# A minibinder against a Bacteroidota N-acetyltransferase domain

The starting design is a helical minibinder of 63 residues. Its first helix lies against strands of the target, an N-acetyltransferase domain-containing protein from Bacteroidota, possibly represented here by a single domain. Structures and effects on binding all come from computation, not from experiment.

Target sequence: MKEIPHEIRHNEKNMRFEVEEAGEVAHLEYRLYKGDMALMHTEVPSALEGKGVASALVKYAFAYAAAHHLPVMVYCPYVAAFIQRHPEYQAQVDTKNNRS

Starting design: QSEAEDRAEFFVQNLPGRAEALLRRAEAGERPTPEQLRMMGVYPEYYEAIVAYARREFRRRRQ

Folding the sequences together gives this model.
């Protein structure tokens, strides 16, 4: 299924990637921690469900992290499920967090 | 301070609701599998450190 393009806004002040449509805002919250981009929480209002918004936010965050040489930490359950559906993104996940 | 301790502190400080839920499940005797932890956004390698930190951080709230 082709995804509908979404305009992603990077809200650096609040550490979020955002999509605003029809007066509703979805976001993916991150933190920068020890050289990693930690993906913390994904919030999609019910009005924006079923439009591929959360997937678009996650894809954008991974692209941003790759462009800025930031390994990704996965603390968001949506992102964890996303990686299971799209295992190619696993290469960007900080493997130090998966080993002692 | 170890990497696991640093990661546990980060988790508890930034995701306290999830940390408290993990603590409650551990206190109830639950033993999540590594896959269950990953789906919850919890690194299995750091799970024990997270529970230990949360137990110290939230101990007084239970009394």
């Amino acid at each position: 299924m082709k995804e509908i393009p979404h305009e992603i806004r990077h809200n650096e002040k609040n550490m979020r990637f955002e999509v605003e449509e029809a007066g509703e805002v979805a976001h993916l919250e991150y933190r920068l921690y020890k050289g990693d981009m930690a993906l913390m929480h994904t919030e999609v209002p019910s009005a924006l469900e079923g439009k591929g918004v959360a997937s678009a936010l996650v894809k954008y965050a991974f692209a941003y992290a790759a462009a800025h040489h930031l390994p990704v930490m996965v603390y968001c359950p949506y992102v964890a499920a996303f990686i299971q559906r799209h295992p190619e993104y696993q290469a960007q996940v900080d493997t130090k967090n998966n080993r002692s | 301070q170890s990497e696991a301790e640093d990661r546990a502190e980060f988790f508890v400080q930034n995701l306290p609701g999830r940390a408290e839920a993990l603590l409650r499940r551990a206190e109830a005797g639950e033993r999540p599998t590594p896959e269950q932890l990953r789906m919850m956004g919890v690194y299995p390698e750091y799970y024990e450190a997270i529970v230990a930190y949360a137990r110290r951080e939230f101990r007084r709230r239970r009394q």

On binder helix 1, Phe10 nestles among target Arg31, Tyr33, Ala38, Met40 and Tyr75. Binder Glu3 and Asp6 form salt bridges with target Lys34, and Arg7 forms one with target Asp36. Farther along, binder Arg18 and Tyr43 hydrogen-bond to the target's backbone, while Met39 rests on a target helix. Each design makes one swap in the running best, which is initially the starting design.

## Helices 2 and 4 and the loop after helix 1

Q: What does Pro44→Ala do in binder helix 4?

A: The design scores about level with the start, so the swap is not kept. Neither residue holds a steady contact with the target. Elsewhere, binder Glu3 gains a salt bridge to target Arg99, but binder Arg7 also comes near that positive charge, and the two effects may offset each other.

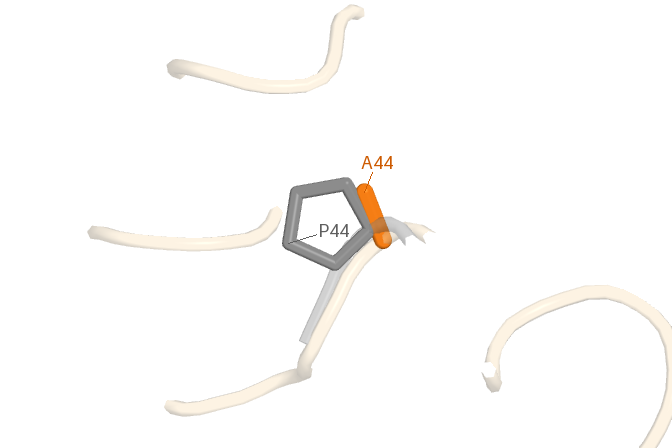
Pro44→Ala, with no target residue close enough to draw; close-ups show the old side chain in gray, the new one in orange and target residues in blue. Only one of the repeated predictions is pictured each time, with dashes for its possible hydrogen bonds; the text goes by what most predictions agree on, which may be fewer bonds.

Q: How does Glu20→Arg, in helix 2, compare?

A: It scores above the start and becomes the running best. The swap turns a negative charge positive, yet neither side chain steadily touches the target, so the contacts do not explain the gain.

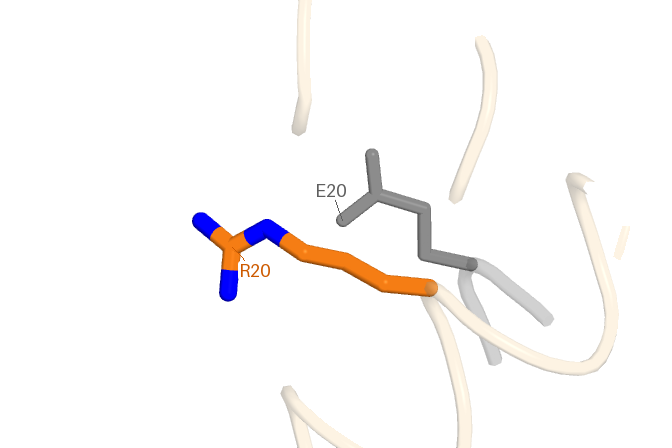
Glu20→Arg, with no target residue near enough to show.

Q: What happens with Glu48→Asp in helix 4?

A: This design scores below the running best, and Glu48 stays. Neither acid has a lasting target contact. Binder Arg7 gains a salt bridge to target Asp94 and Tyr43 packs against target Val74, while Asn14 leaves target Met40. These changes offer no clear cause, though aspartate is generally less suited to a helix than glutamate.

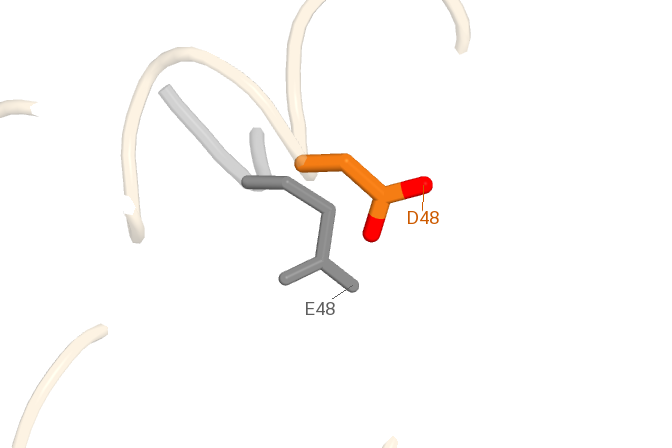
Glu48→Asp, with no target residue within drawing range.

Q: How does Leu15→Ile fare in the loop after helix 1?

A: It scores far below the running best and is dropped. Both isomers lie against target Met40 and Tyr75, so the contacts do not account for the fall. Isoleucine branches closer to the backbone, which may fit this loop poorly.

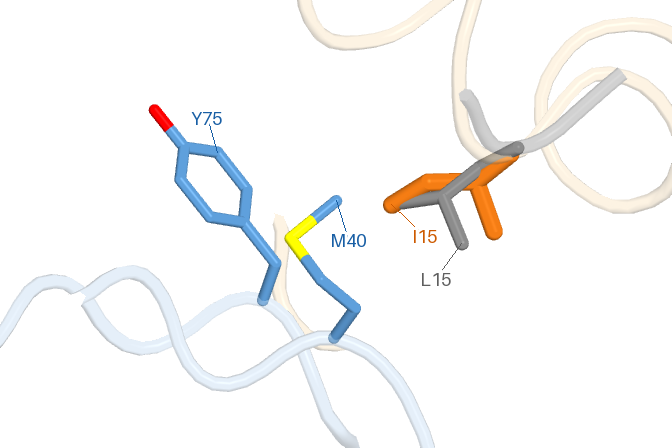
Leu15→Ile beside target Met40 and Tyr75.

Q: What comes of Tyr46→Glu in helix 4?

A: The design scores above the running best and replaces it, carrying Arg20 and Glu46 forward. Tyr46 leans on target Arg99, whereas Glu46 packs against target Tyr75 and hydrogen-bonds to it. A carboxylate is a good acceptor for a tyrosine hydroxyl, which plausibly explains the gain. Other contacts move too: binder Asn14 trades target Met40 for Arg31, and Glu3 takes over from Asp6 in bonding to target Tyr33.

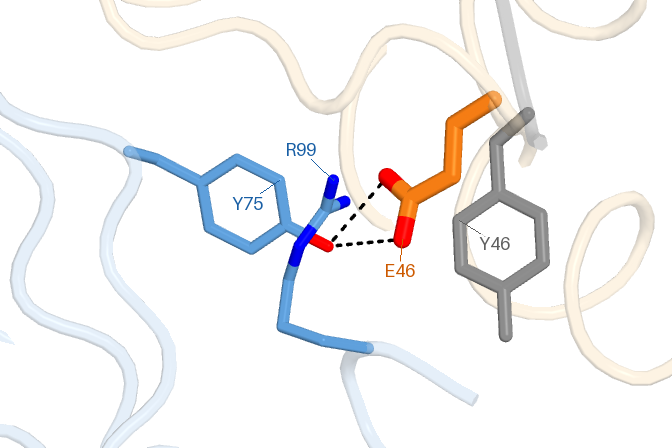
Tyr46→Glu with target Tyr75 and Arg99.

## The contact faces of helices 1, 2 and 3

Q: What is the effect of Phe10→Met in helix 1?

A: It scores below the running best, so Phe10 remains. Methionine still meets target Arg31, Tyr33, Met40 and Tyr75, but it misses Ala38, and the binder adopts a different pose. A flexible hydrophobic chain seems to fill this site less well than a flat, rigid ring.

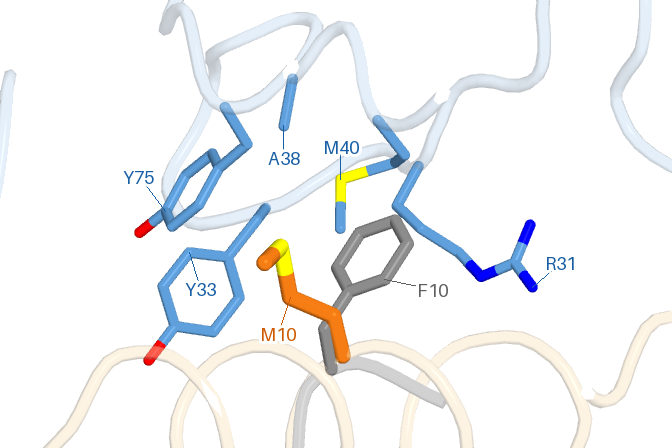
Phe10→Met, with the old binder laid onto the new pose, among target Arg31, Tyr33, Ala38, Met40 and Tyr75.

Q: Where does Met39→Ile, in helix 3, leave the design?

A: It scores far below the running best and is set aside. Either side chain only grazes target Pro77, so direct contact explains little. Elsewhere, binder Tyr43 loses its hydrogen bond to the backbone of target Val74, Arg7 leaves target Met73, and Glu3 loses its bond to target Tyr33. The branched isoleucine may disturb how the binder's helices sit together.

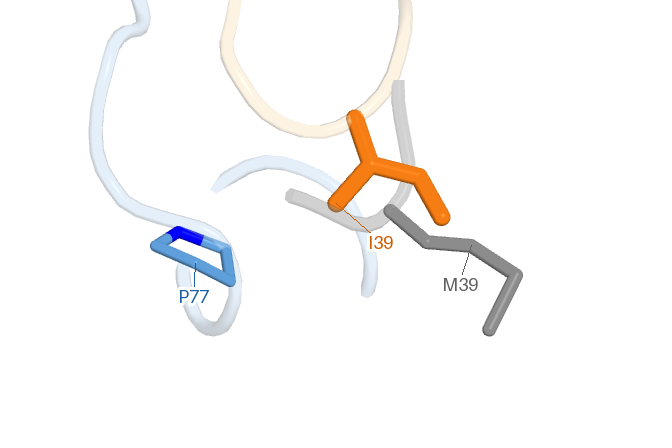
Met39→Ile near target Pro77.

Q: What does Arg18→Pro do in helix 2?

A: The result scores below the running best, and Arg18 is retained. Arginine hydrogen-bonds to the backbone of target Met40 and Tyr75, while proline has no donor and makes no steady contact. Binder Tyr43 also loses its hold on target Val74. The missing bonds probably outweigh new packing by binder Leu15 and Met39, and proline may strain the helix as well.

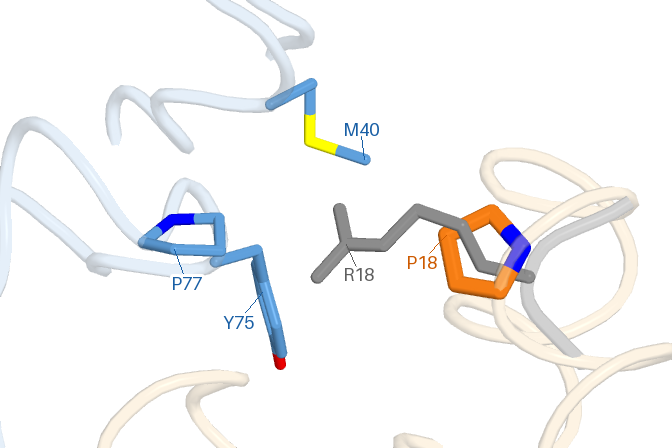
Arg18→Pro with target Met40, Tyr75 and Pro77.

Q: How does Arg7→Ile, in helix 1, turn out?

A: It scores far below the running best and goes no further. Arg7 stretches across target Tyr33 and Met73, but the shorter isoleucine keeps only Tyr33. Binder Glu3 loses its links to target Tyr33 and Lys34, and Tyr43 its bond to target Val74. Arginine's reach and charge may help hold these neighbors in place.

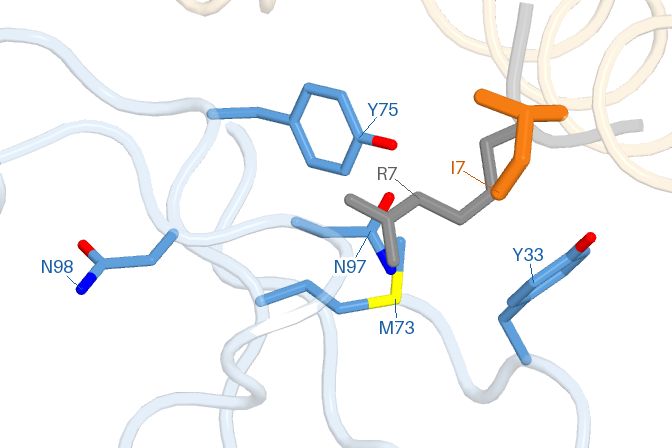
Arg7→Ile with target Tyr33, Met73, Tyr75, Asn97 and Asn98.

Q: What follows from Phe11→Ser in helix 1?

A: This design scores below the running best, so Phe11 stays. Both residues touch target Tyr75, but small, polar serine offers much less surface than an aromatic ring, a likely reason for the decline. Binder Arg18 also loses its hydrogen bond to the backbone of target Met40.

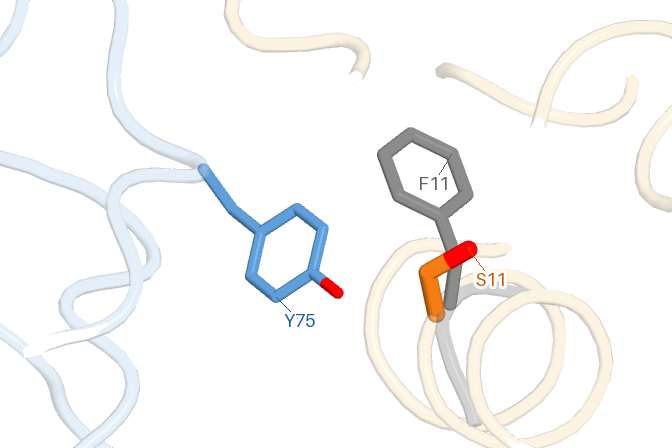
Phe11→Ser against target Tyr75.

Q: How does the design respond to Phe10→Glu?

A: It scores far below the running best and is discarded. No reliable pose is predicted, so the glutamate's contacts cannot be described. The phenylalanine ring sits in a largely hydrophobic site lined by target Tyr33, Ala38, Met40 and Tyr75. Burying a charge there is probably costly, even with target Arg31 nearby.

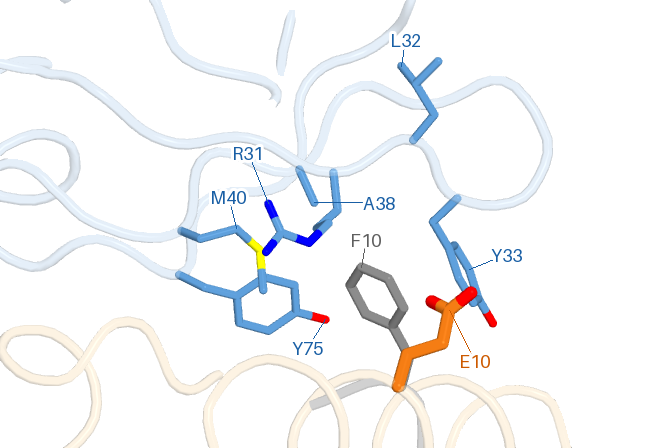
Phe10→Glu, laid onto the earlier design's pose, with target Arg31, Leu32, Tyr33, Ala38, Met40 and Tyr75.

Q: What about Arg7→Tyr?

A: The design scores far below the running best, and Arg7 stays. Tyrosine packs against and hydrogen-bonds with target Tyr33, Tyr75 and Arg99, but gives up arginine's contact with Met73. The pose shifts, binder Phe10 loses target Ala38, and Glu3 parts from target Tyr33 and Lys34. The new contacts apparently come at the expense of the original fit.

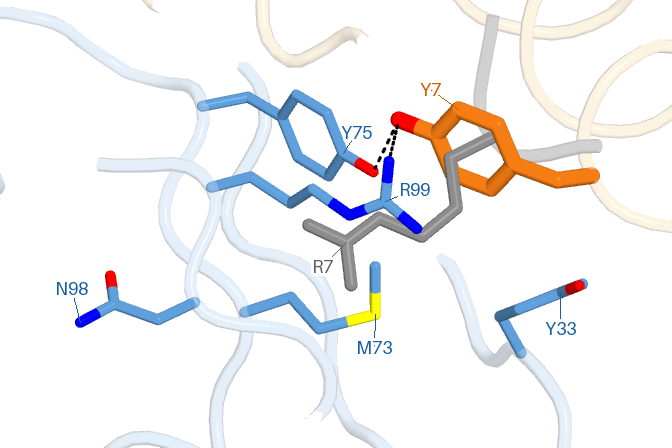
Arg7→Tyr with target Tyr33, Met73, Tyr75, Asn98 and Arg99.

## Helix 4 and the loop leading into it

Q: How does Glu45→Asp compare in helix 4?

A: It scores about even with the running best and is not carried forward. Glu45 only brushes target Arg99, and the shorter aspartate has no steady partner, so little seems to be at stake. Binder Arg18 and Met39 gain packing on the target helix bearing Pro77, Ala81 and Gln84, while Asn14 leaves target Arg31.

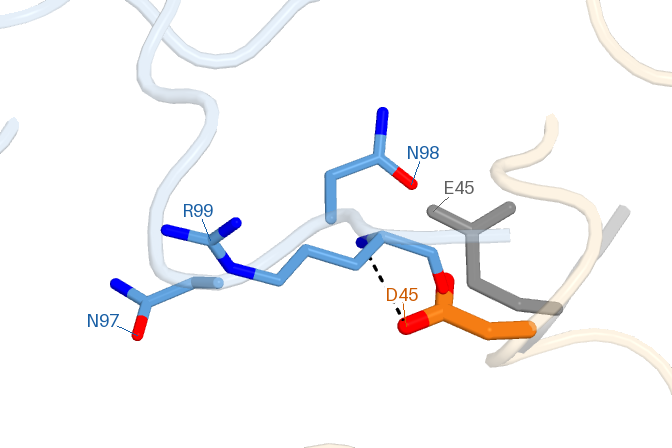
Glu45→Asp near target Asn97, Asn98 and Arg99.

Q: What does Tyr43→Phe do in the loop?

A: This design scores far below the running best, so Tyr43 is kept. Tyrosine hydrogen-bonds to the backbone of target Val74 and packs against Val74 and Tyr75. Phenylalanine, which lacks only the hydroxyl, rests on target Arg99 instead, and binder Glu46 loses target Tyr75 as well. The hydroxyl appears to anchor this whole corner of the interface.

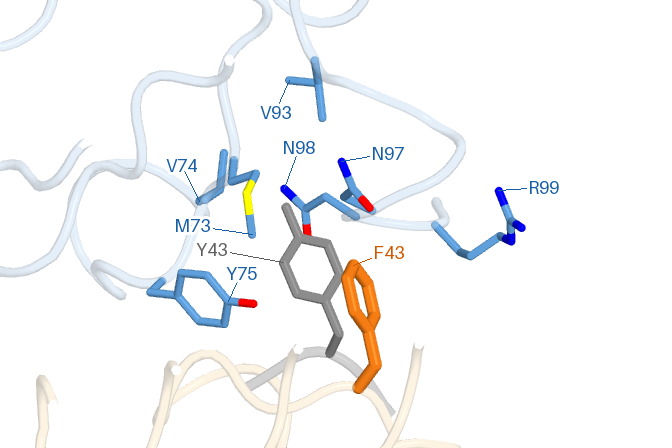
Tyr43→Phe with target Met73, Val74, Tyr75, Val93, Asn97, Asn98 and Arg99.

## Helix 1 along the target's strands

Q: What is the outcome of Asp6→Gln?

A: It scores above the running best and takes its place, with Gln6 joining Arg20 and Glu46. Aspartate's salt bridge to target Lys34 becomes a neutral hydrogen bond. Binder Glu3 still pairs with that lysine, though it loses target Tyr33, so a second acid may be unnecessary. Glutamine also suits a helix better. Binder Arg18 and Met39 gain packing on the target helix, but the same gains accompany Glu45→Asp without benefit.

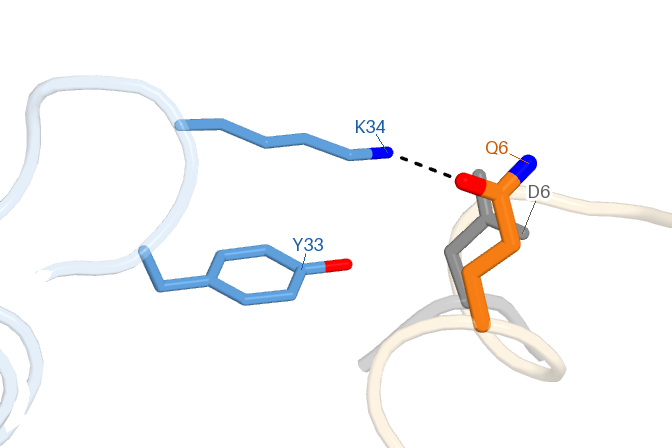
Asp6→Gln beside target Tyr33 and Lys34.

Q: How does Phe10→Leu fare?

A: The design scores far below the running best, leaving Phe10 in place. Like methionine, leucine touches target Arg31, Tyr33, Met40 and Tyr75, misses Ala38 and yields a different pose. Hydrophobicity alone seems insufficient here, and the ring's size and shape probably matter.

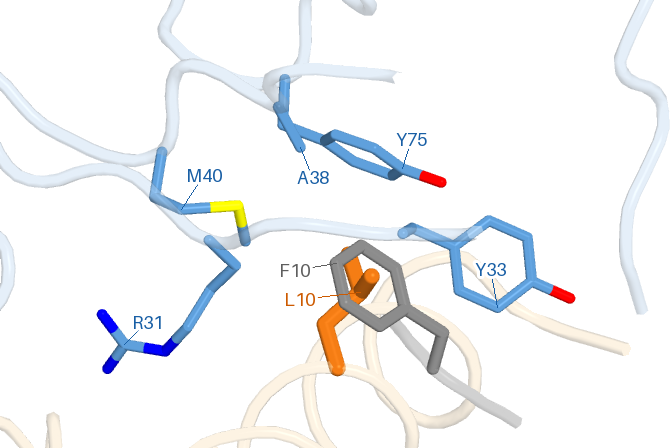
Phe10→Leu among target Arg31, Tyr33, Ala38, Met40 and Tyr75.

Q: What happens with Arg7→Gln?

A: It scores far below the running best and is not adopted. Here Arg7 lies across target Tyr33 and Met73 and forms a salt bridge with Asp36, despite the like charge of nearby Arg99. Glutamine replaces all this with a hydrogen bond to target Tyr75. The pose shifts, and binder Arg18 and Met39 lose their packing on the target helix. As with isoleucine and tyrosine, the likely shortfall is arginine's combination of length and positive charge.

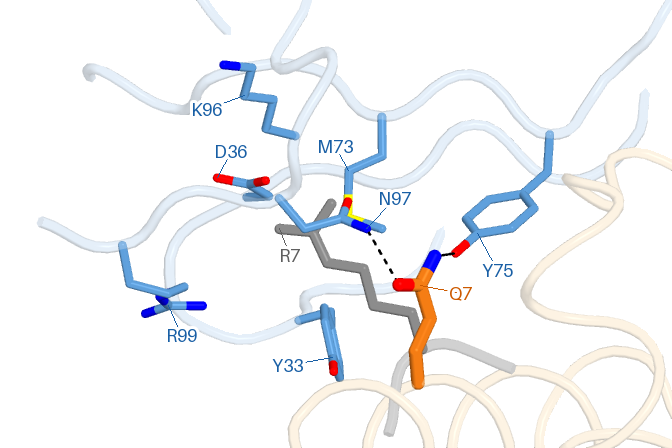
Arg7→Gln with target Tyr33, Asp36, Met73, Tyr75, Lys96, Asn97 and Arg99.

## What this target wants from a binder

The best design overall carries Asp6→Gln/Glu20→Arg/Tyr46→Glu. It scores far above the start, and its interface is predicted with confidence.

Best design: QSEAEQRAEFFVQNLPGRARALLRRAEAGERPTPEQLRMMGVYPEEYEAIVAYARREFRRRRQ

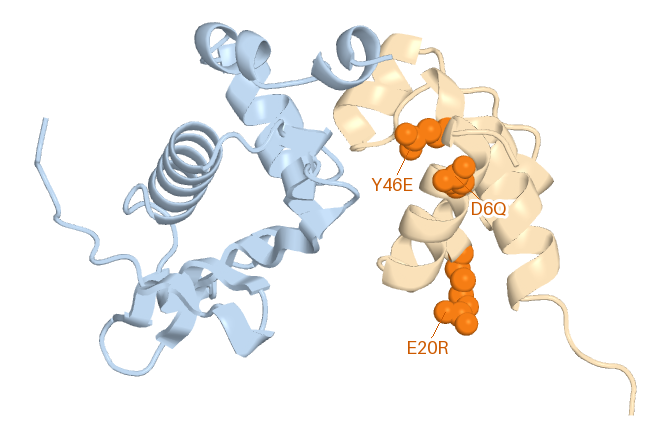
The whole final complex, with the target in pale blue, the binder in pale orange and side chains that differ from the start as orange spheres.

The predictions favor an aromatic ring at binder position 10, filling the site formed by target Arg31, Tyr33, Ala38, Met40 and Tyr75. They also favor a long, positive arginine at 7, reaching target Tyr33, Met73 and Asp36. Target Tyr75 is a hub: binder Phe11 packs against it, Glu46 hydrogen-bonds to it, Arg18 bonds to its backbone, and Tyr43 lies against it while bonding to the backbone of target Val74. At the edge, a neutral glutamine at binder position 6 is preferred to aspartate beside target Lys34. Arg20 is favored too, for reasons the contacts do not reveal.

The predictions argue against replacing binder Phe10 or Arg7, removing the Tyr43 hydroxyl, shrinking Phe11, or placing proline at 18. Even conservative swaps can lower predicted binding, as isoleucine does in place of Leu15 or Met39, and aspartate in place of Glu48. Binder positions 44 and 45 tolerate the swaps tried, with no computed gain.